# Changing a nanobody against a carboxymuconolactone decarboxylase family protein

The target, from Lipacirellulaceae: MPTPEDRREEIRQFQEHYGYDTSYLEDLLDRSPAAFEVFAAARPMTVFRDRLPVEAYSAAAIGVMRETDCGACLQLNLKIAIEAGVDRQLLDRLLVAPDEAPPILQDVLGYARAVHRGETPDAEAAARIEAEYGPEAFAELALSTAGMSIYPNLKRALLKEAACQAGPIDY

The starting nanobody: EVKLVESGGGLVQPGGSLRLSCAASGSIFGRIPGGWYRQTPGKQRDLVADIKYDGKPKYGDSVKGRFTISRDNTKNTVYLQMNSLKPEDTAVYYCYGFFFFFLGYWGQGTQVTVSS

Predicted structure:
Amino acid sequence: MPTPEDRREEIRQFQEHYGYDTSYLEDLLDRSPAAFEVFAAARPMTVFRDRLPVEAYSAAAIGVMRETDCGACLQLNLKIAIEAGVDRQLLDRLLVAPDEAPPILQDVLGYARAVHRGETPDAEAAARIEAEYGPEAFAELALSTAGMSIYPNLKRALLKEAACQAGPIDY
Amino acid sequence: EVKLVESGGGLVQPGGSLRLSCAASGSIFGRIPGGWYRQTPGKQRDLVADIKYDGKPKYGDSVKGRFTISRDNTKNTVYLQMNSLKPEDTAVYYCYGFFFFFLGYWGQGTQVTVSS
């Protein structure tokens, strides 16, 4: 069982590895190690991907994180995508010229944005996504899209939203 | 379940070399095998080497120039080439990766002993 000290070291290693502001995680851990463990147990839903291609997962992450006004969250997800092997040119298109990205990834980006906004995704776009990737991958997309908001929402709930501010996206 | 398996440790004379391997397995996105730490009894784990998200290596000060970290992305495997080993390098070496973003995942460790 990880101790709070073990968790603090893991947070520091993550911060150093990605250059990501982890102060909200440290705050949660300091206030309640038990609450931190509940949060840690929920995180697999935000990253579970077995059938879903990493490019589609990354498009969804961009779709959600742009809507959160959390530059740090967006930057982290871009770095994780690079580490996972997603082409940098693709990520750049999804960020600044999404209409030049592959049409199926445009559908995913729009799907994820709608879900995050609390809106019903376009049914025809959702149907195209499921037809392209299959029902298992669609379930993974739905689950991870629903879960990705945890991070910016937790920052807001802990009154640590100011740490979301970043300059130009640099990844 | 994500699993990290280290191999390659052992007993070596001063000035010798060893190569450690760490393979990651599992189907969960965010599995990131890319770091090595070491621990001597009674001390905290110290960074030995890390591969950043963009592929650039980072080394602890005491191993720079002697150790080289590398990654084979097709095998989800990270290697640590340790040259010019010193008695001070004697430690348990742990492979480290991120399983759920900021939560670390450790291997069981492999003993490296440098002595005559």

The largely helical site includes target residues Glu9 to Tyr18, Arg43 to Asp50 and Leu76 to Glu83. Numbering runs sequentially along each chain, without an antibody scheme. All structures and outcomes here are computed, not measured. Each step changes the best design so far, called the reference.

## Asp50 to Glu

Is this variant worth synthesizing for tighter binding? No, it is predicted to bind far worse. Binder Asp50, in CDR2, hydrogen-bonds to target His17. Glutamate keeps the charge but may be too long; the variant has no reliable pose in which to check.

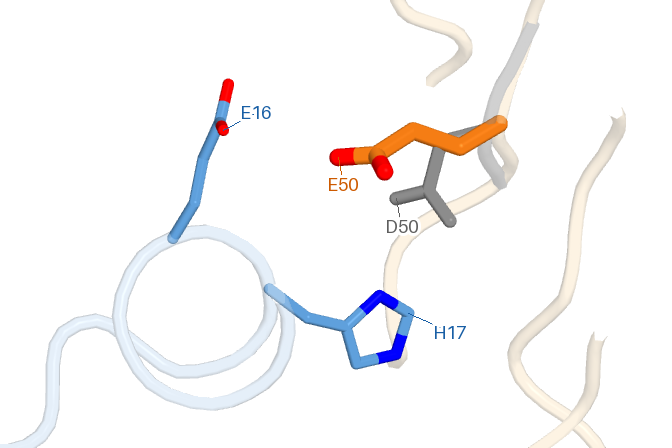
Asp50 to Glu, overlaid on the earlier pose, with the old side chain gray, the new orange, and target Glu16 and His17 blue. In every panel, a dashed line is a polar contact in that particular model; the text counts only contacts that most of the models share.

## Lys58 to Tyr and Phe102 to Val

How does this pair compare with the reference? Predicted binding is far weaker. CDR2's Lys58 forms a salt bridge with target Glu16, while CDR3's Phe102 nestles among target Phe14, Leu25, Phe36, Phe39 and Arg43. The variant cannot be placed confidently, and either lost charge or lost bulk could be responsible.

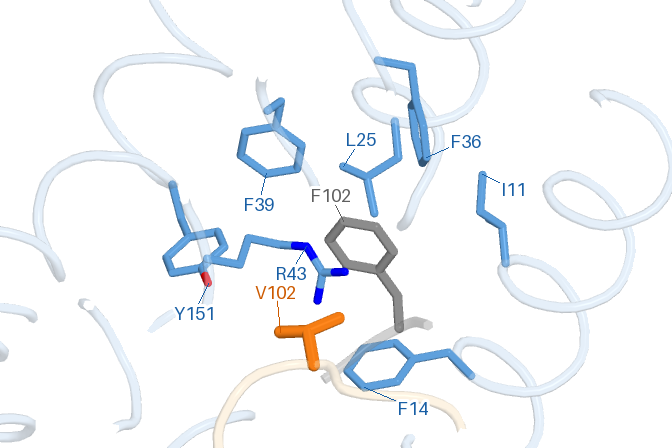
Phe102 to Val, overlaid on the earlier pose near target Phe14, Leu25, Phe36 and Phe39.

## Phe99 to Gln and Phe102 to Leu

Do these CDR3 changes lower binding? No, predicted binding rises, and both carry forward. Leu102 keeps target Phe14, Leu25 and Arg43, trades Phe36 and Phe39 for Ile11, and adds a backbone hydrogen bond to Arg43. Position 99 has no stable contact either way. Elsewhere, binder Arg45 gains a backbone hydrogen bond to target Arg12, and binder Phe29 leaves target Val47. Leucine may fit the hydrophobic pocket better, but neither change is isolated.

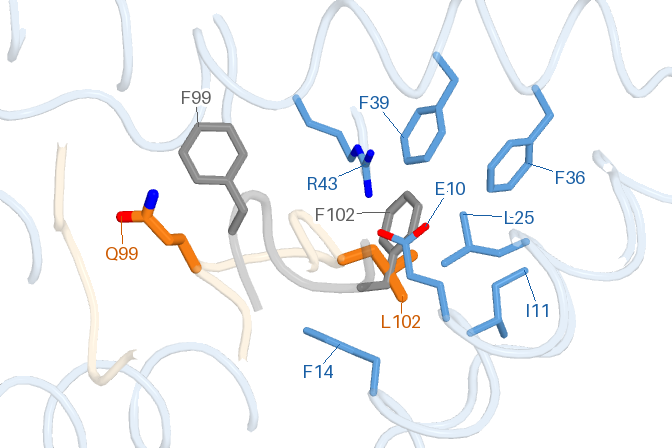
Phe102 to Leu and Phe99 to Gln, with target Ile11, Phe14, Leu25 and Arg43.

## Phe100 to Gly and Phe101 to Ile

Which way do these changes push binding? Upward in the prediction, so both join the reference. In CDR3, Phe100 rests against target Val47 and Ile80, whereas glycine only grazes Phe14 and Val47. Ile101 retains its predecessor's contacts with target Leu76 and Tyr151 and adds Phe14. Removing two bulky rings may let the loop settle more comfortably.

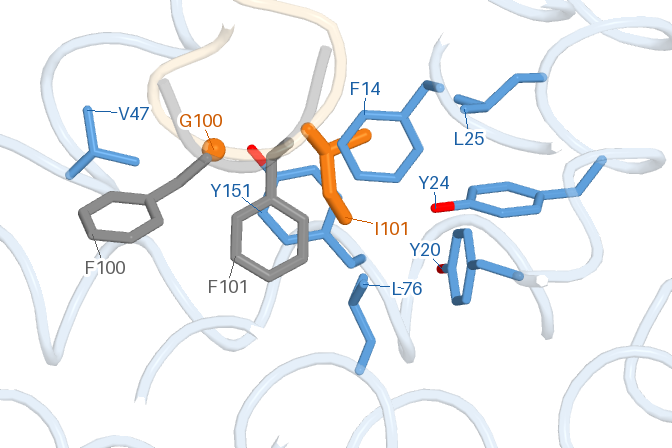
Phe100 to Gly and Phe101 to Ile, with target Phe14, Val47, Leu76 and Tyr151.

## Lys52 to Tyr and Leu103 to Tyr

Should this variant bind worse than the reference? Yes, that is the prediction. CDR2's Lys52 hydrogen-bonds to the backbone of target Glu16, while tyrosine merely brushes Glu16 and His17. In CDR3, position 103 moves from target Arg43 to Pro44 and Val47. Either the lost bond or the altered packing could explain the decline.

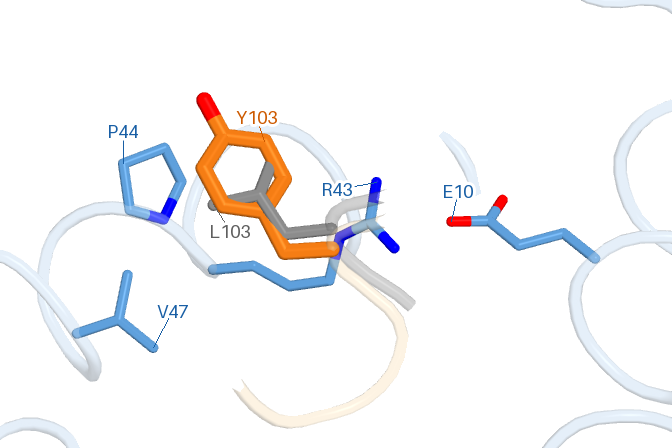
Leu103 to Tyr, with target Arg43, Pro44 and Val47.

## Gly104 to Phe

Does this variant bind more tightly or more loosely? More tightly, as modelled, and it becomes the reference. CDR3's Gly104 makes no lasting contact, but phenylalanine lies against target Glu10, Gln13 and Phe14, probably helping by covering more of that helix. Binder Tyr37 also gains a hydrogen bond to target Glu9, and binder Phe29 reaches target Asp50. In exchange, binder Phe98 and Trp106 leave target Gln13, and binder Arg31 leaves target Glu83.

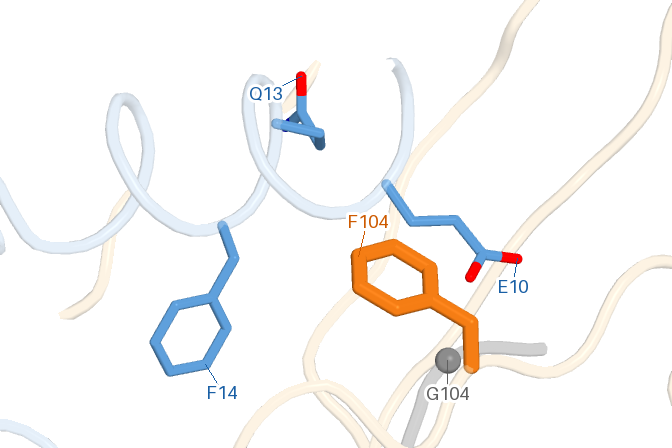
Gly104 to Phe, with target Glu10, Gln13 and Phe14.

## Pro33 to Val and Asp54 to Asn

Is this pair worth making? No, it is expected to bind worse. Both proline and valine at CDR1 position 33 touch target Glu83, and CDR2 position 54 has no stable contact with either side chain. Binder Arg31 gains a hydrogen bond to Glu83's backbone, but binder Phe29 loses its backbone hydrogen bond to target Arg49, suggesting an unfavorable adjustment of CDR1.

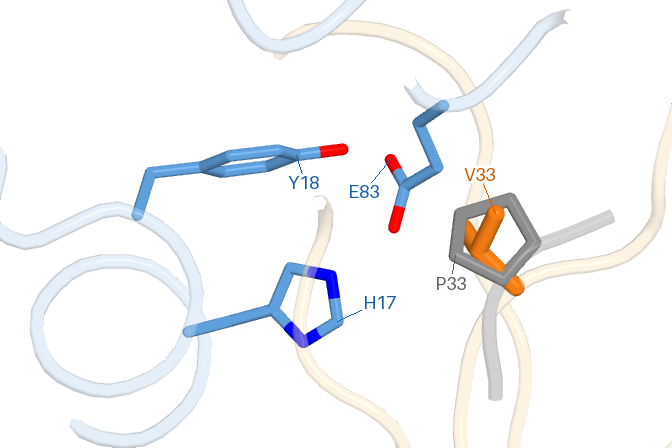
Pro33 to Val, with target His17, Tyr18 and Glu83.

## Asp54 to Asn and Leu103 to Val

How does this design fare against the reference? Its computed binding is worse. Position 54 still has no steady partner. Leu103 touches target Pro44 in the reference, whereas valine meets Arg43 and Val47, and binder Lys52 stops resting on target His17. The shorter, beta-branched valine may seat CDR3 less well.

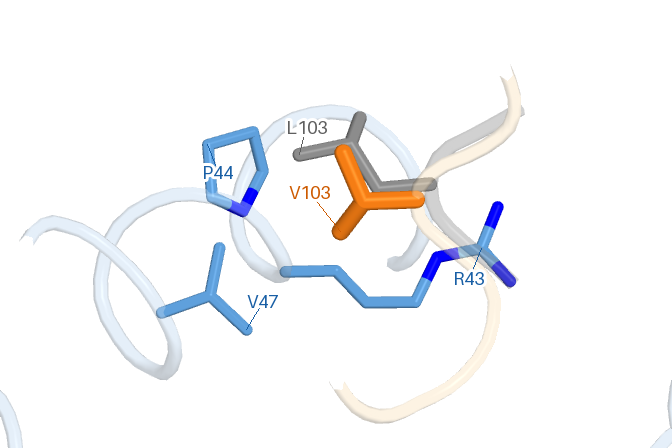
Leu103 to Val, with target Arg43, Pro44 and Val47.

## Pro33 to Val and Tyr53 to Arg

Does binding fall with these changes? Yes, it is predicted to drop sharply. Pro33 touches target Glu83, and CDR2's Tyr53 lies among target Tyr18, Lys79, Ile82, Glu83 and Tyr171. Arginine removes the ring and could bring positive charge near Lys79. With two changes and no dependable pose, that explanation is tentative.

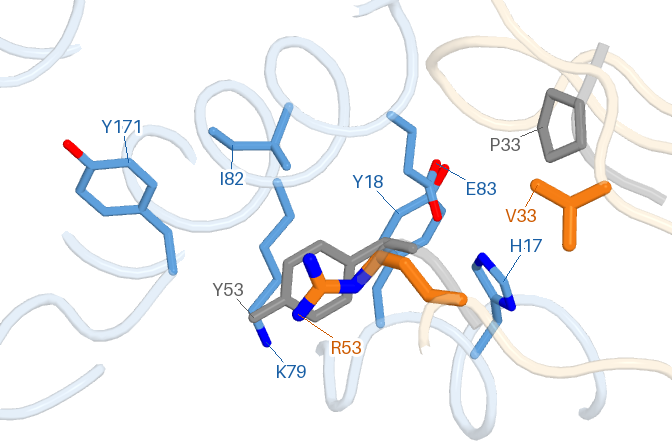
Tyr53 to Arg and Pro33 to Val, with target Tyr18, Lys79, Ile82, Glu83 and Tyr171.

## Ile32 to Leu and Pro33 to Val

In which direction do these CDR1 changes move binding? Downward, by prediction. Neither residue at 32 holds a contact, and Val33 keeps target Glu83. Binder Lys52 gains a hydrogen bond to target His17's backbone, yet binder Phe29 again loses its bond to target Arg49. Proline's rigidity may help maintain that bond.

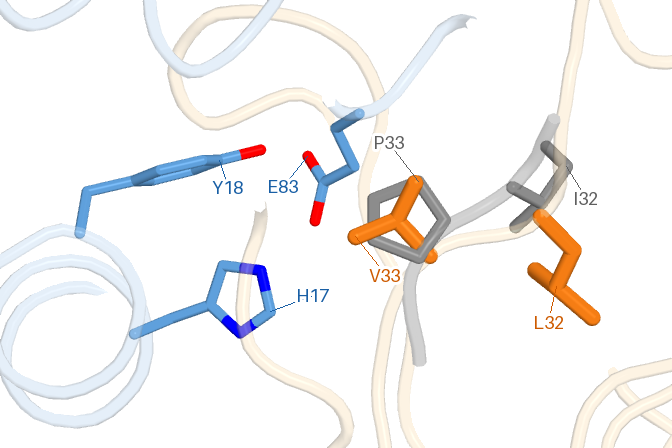
Ile32 to Leu and Pro33 to Val, with target His17, Tyr18 and Glu83.

## Pro33 to Val and Gly34 to Thr

Should we expect weaker binding here? Yes, it is modelled as worse than the reference. CDR1's Thr34 reaches target His17, where glycine had no regular contact, but Val33 lets go of target Glu83. The bond from binder Phe29 to target Arg49 disappears again. This implicates the shared Val33, although it is not tested alone.

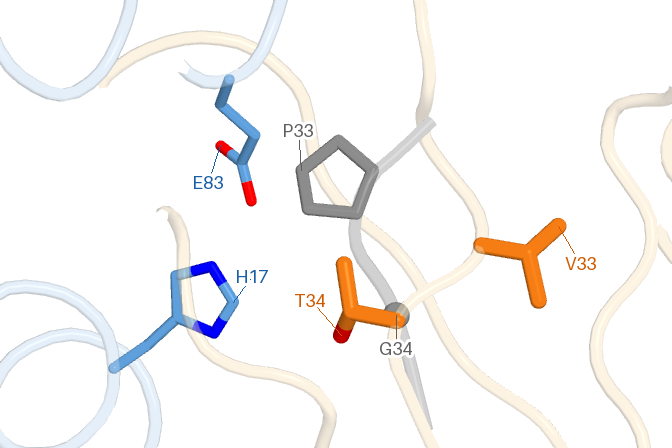
Pro33 to Val and Gly34 to Thr near target His17 and Glu83, with the old binder overlaid on the new pose.

## Leu103 to Val

Is binding tighter or looser with this change alone? Far looser, in the prediction. Valine again exchanges target Pro44 for Arg43 and Val47, so touching more residues need not mean fitting better. Leucine's length and shape appear to matter. The contacts do not explain why the loss is smaller alongside Asp54 to Asn.

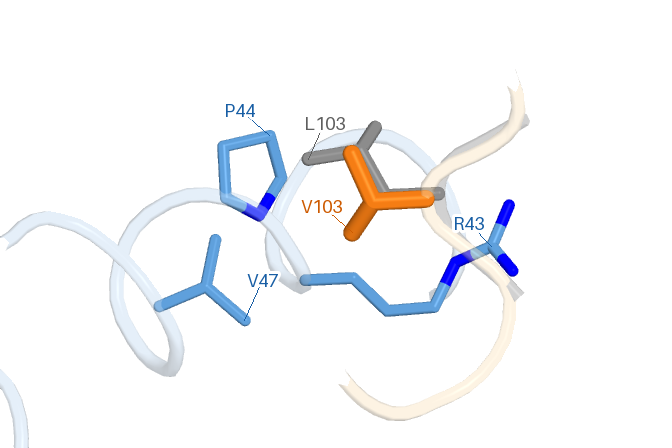
Leu103 to Val, beside target Arg43, Pro44 and Val47.

## Tyr53 to Asn and Leu103 to Asn

Does this variant merit synthesis? No, its predicted binding is far worse. Of tyrosine's target partners, Asn53 keeps only Glu83, while Asn103 trades target Pro44 for Arg43 and Val47. The pose shifts: binder Phe29 leaves target Phe48, Arg49 and Asp50 for Ile80, and binder Ile101 gains a backbone hydrogen bond to target Tyr151. Small polar side chains probably cannot replace the lost packing, though their separate effects are unknown.

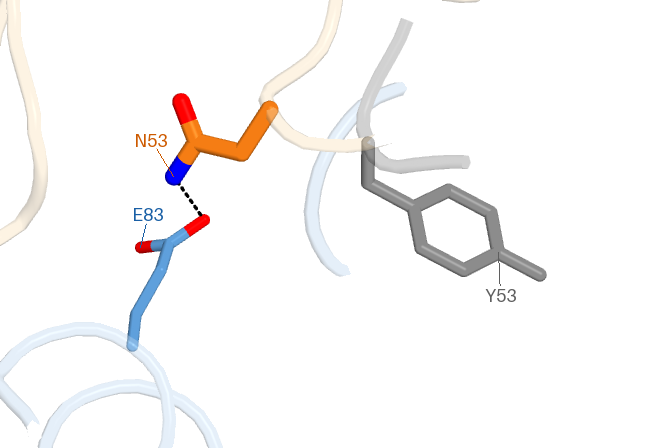
Tyr53 to Asn near target Glu83, with the old binder overlaid on the new pose.

## Phe29 to Tyr and Leu102 to Lys

How does this pair measure up to the reference? It is predicted to bind far worse. CDR1's Phe29 lies along target Phe48, Arg49 and Asp50, and Leu102 sits among target Glu10, Ile11, Phe14, Leu25 and Arg43. Burying lysine's charge there is plausibly costly, but no trustworthy pose emerges, and Tyr29 may contribute.

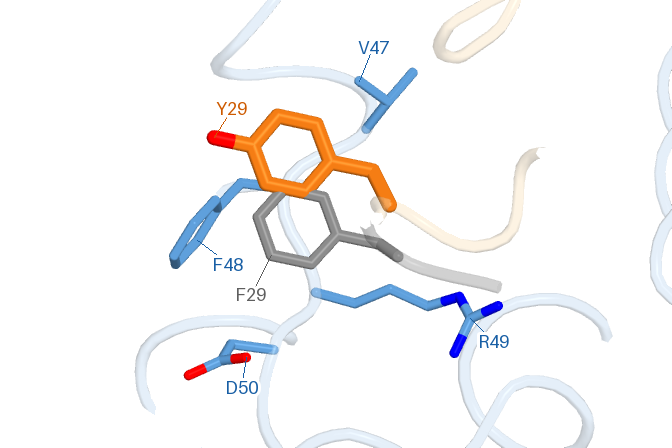
Phe29 to Tyr, with target Phe48, Arg49 and Asp50.

## Phe29 to Val and Phe104 to Tyr

Do these changes reduce binding? No, predicted binding holds about steady, and the reference stays. Val29 keeps the backbone hydrogen bond to target Arg49 but packs only against target Asp50. Tyr104 preserves the ring's contacts and adds hydrogen bonds to target Gln13 and the backbones of Glu10 and Phe14, while binder Tyr37 loses its bond to Gln13. Gains and losses may cancel, or both changes may be neutral.

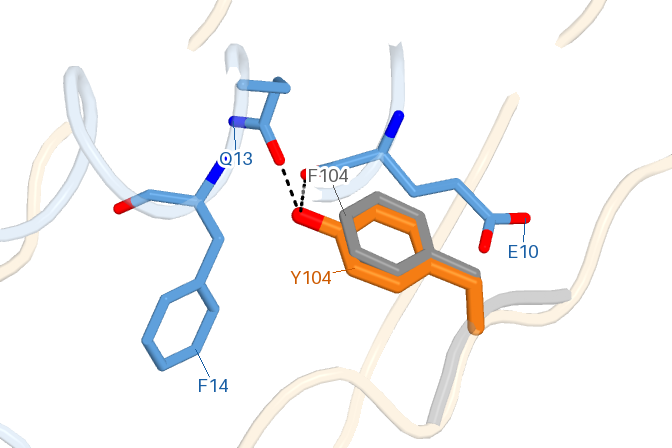
Phe104 to Tyr, with target Glu10, Gln13 and Phe14.

## What this target wants

The best design overall: EVKLVESGGGLVQPGGSLRLSCAASGSIFGRIPGGWYRQTPGKQRDLVADIKYDGKPKYGDSVKGRFTISRDNTKNTVYLQMNSLKPEDTAVYYCYGFQGILLFYWGQGTQVTVSS

It carries Phe99 to Gln, Phe100 to Gly, Phe101 to Ile, Phe102 to Leu and Gly104 to Phe. It is predicted to bind far better than the start, with moderate confidence in the modelled interface.

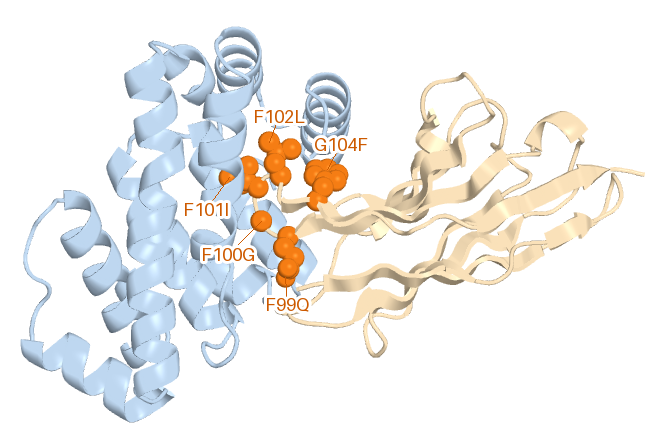
The final complex, with the target pale blue, the binder pale orange and the changed side chains as orange spheres.

The predictions favor a CDR3 that surrounds target Phe14 with well-fitted hydrophobic groups: aliphatic Ile101 and Leu102, alongside rings at 98 and 104. Only Phe104's benefit is isolated; Gln99 and Gly100 arrive paired with Leu102 and Ile101. Leucine is preferred at 103, against target Pro44.

Elsewhere in the binder, they favor keeping aromatic Tyr53, rigid Pro33 and the backbone hydrogen bond from position 29 to target Arg49. Binder Asp50, Lys52 and Lys58 supply polar partners for target Gln13, Glu16 and His17, with binder Tyr37 and Tyr96 also bonding to Gln13.

The predictions argue most directly against glutamate at 50 and valine at 103. On the weaker evidence of paired changes, they also discourage valine at 33, valine or lysine at 102, tyrosine at 52 or 58, and removing the ring at 53.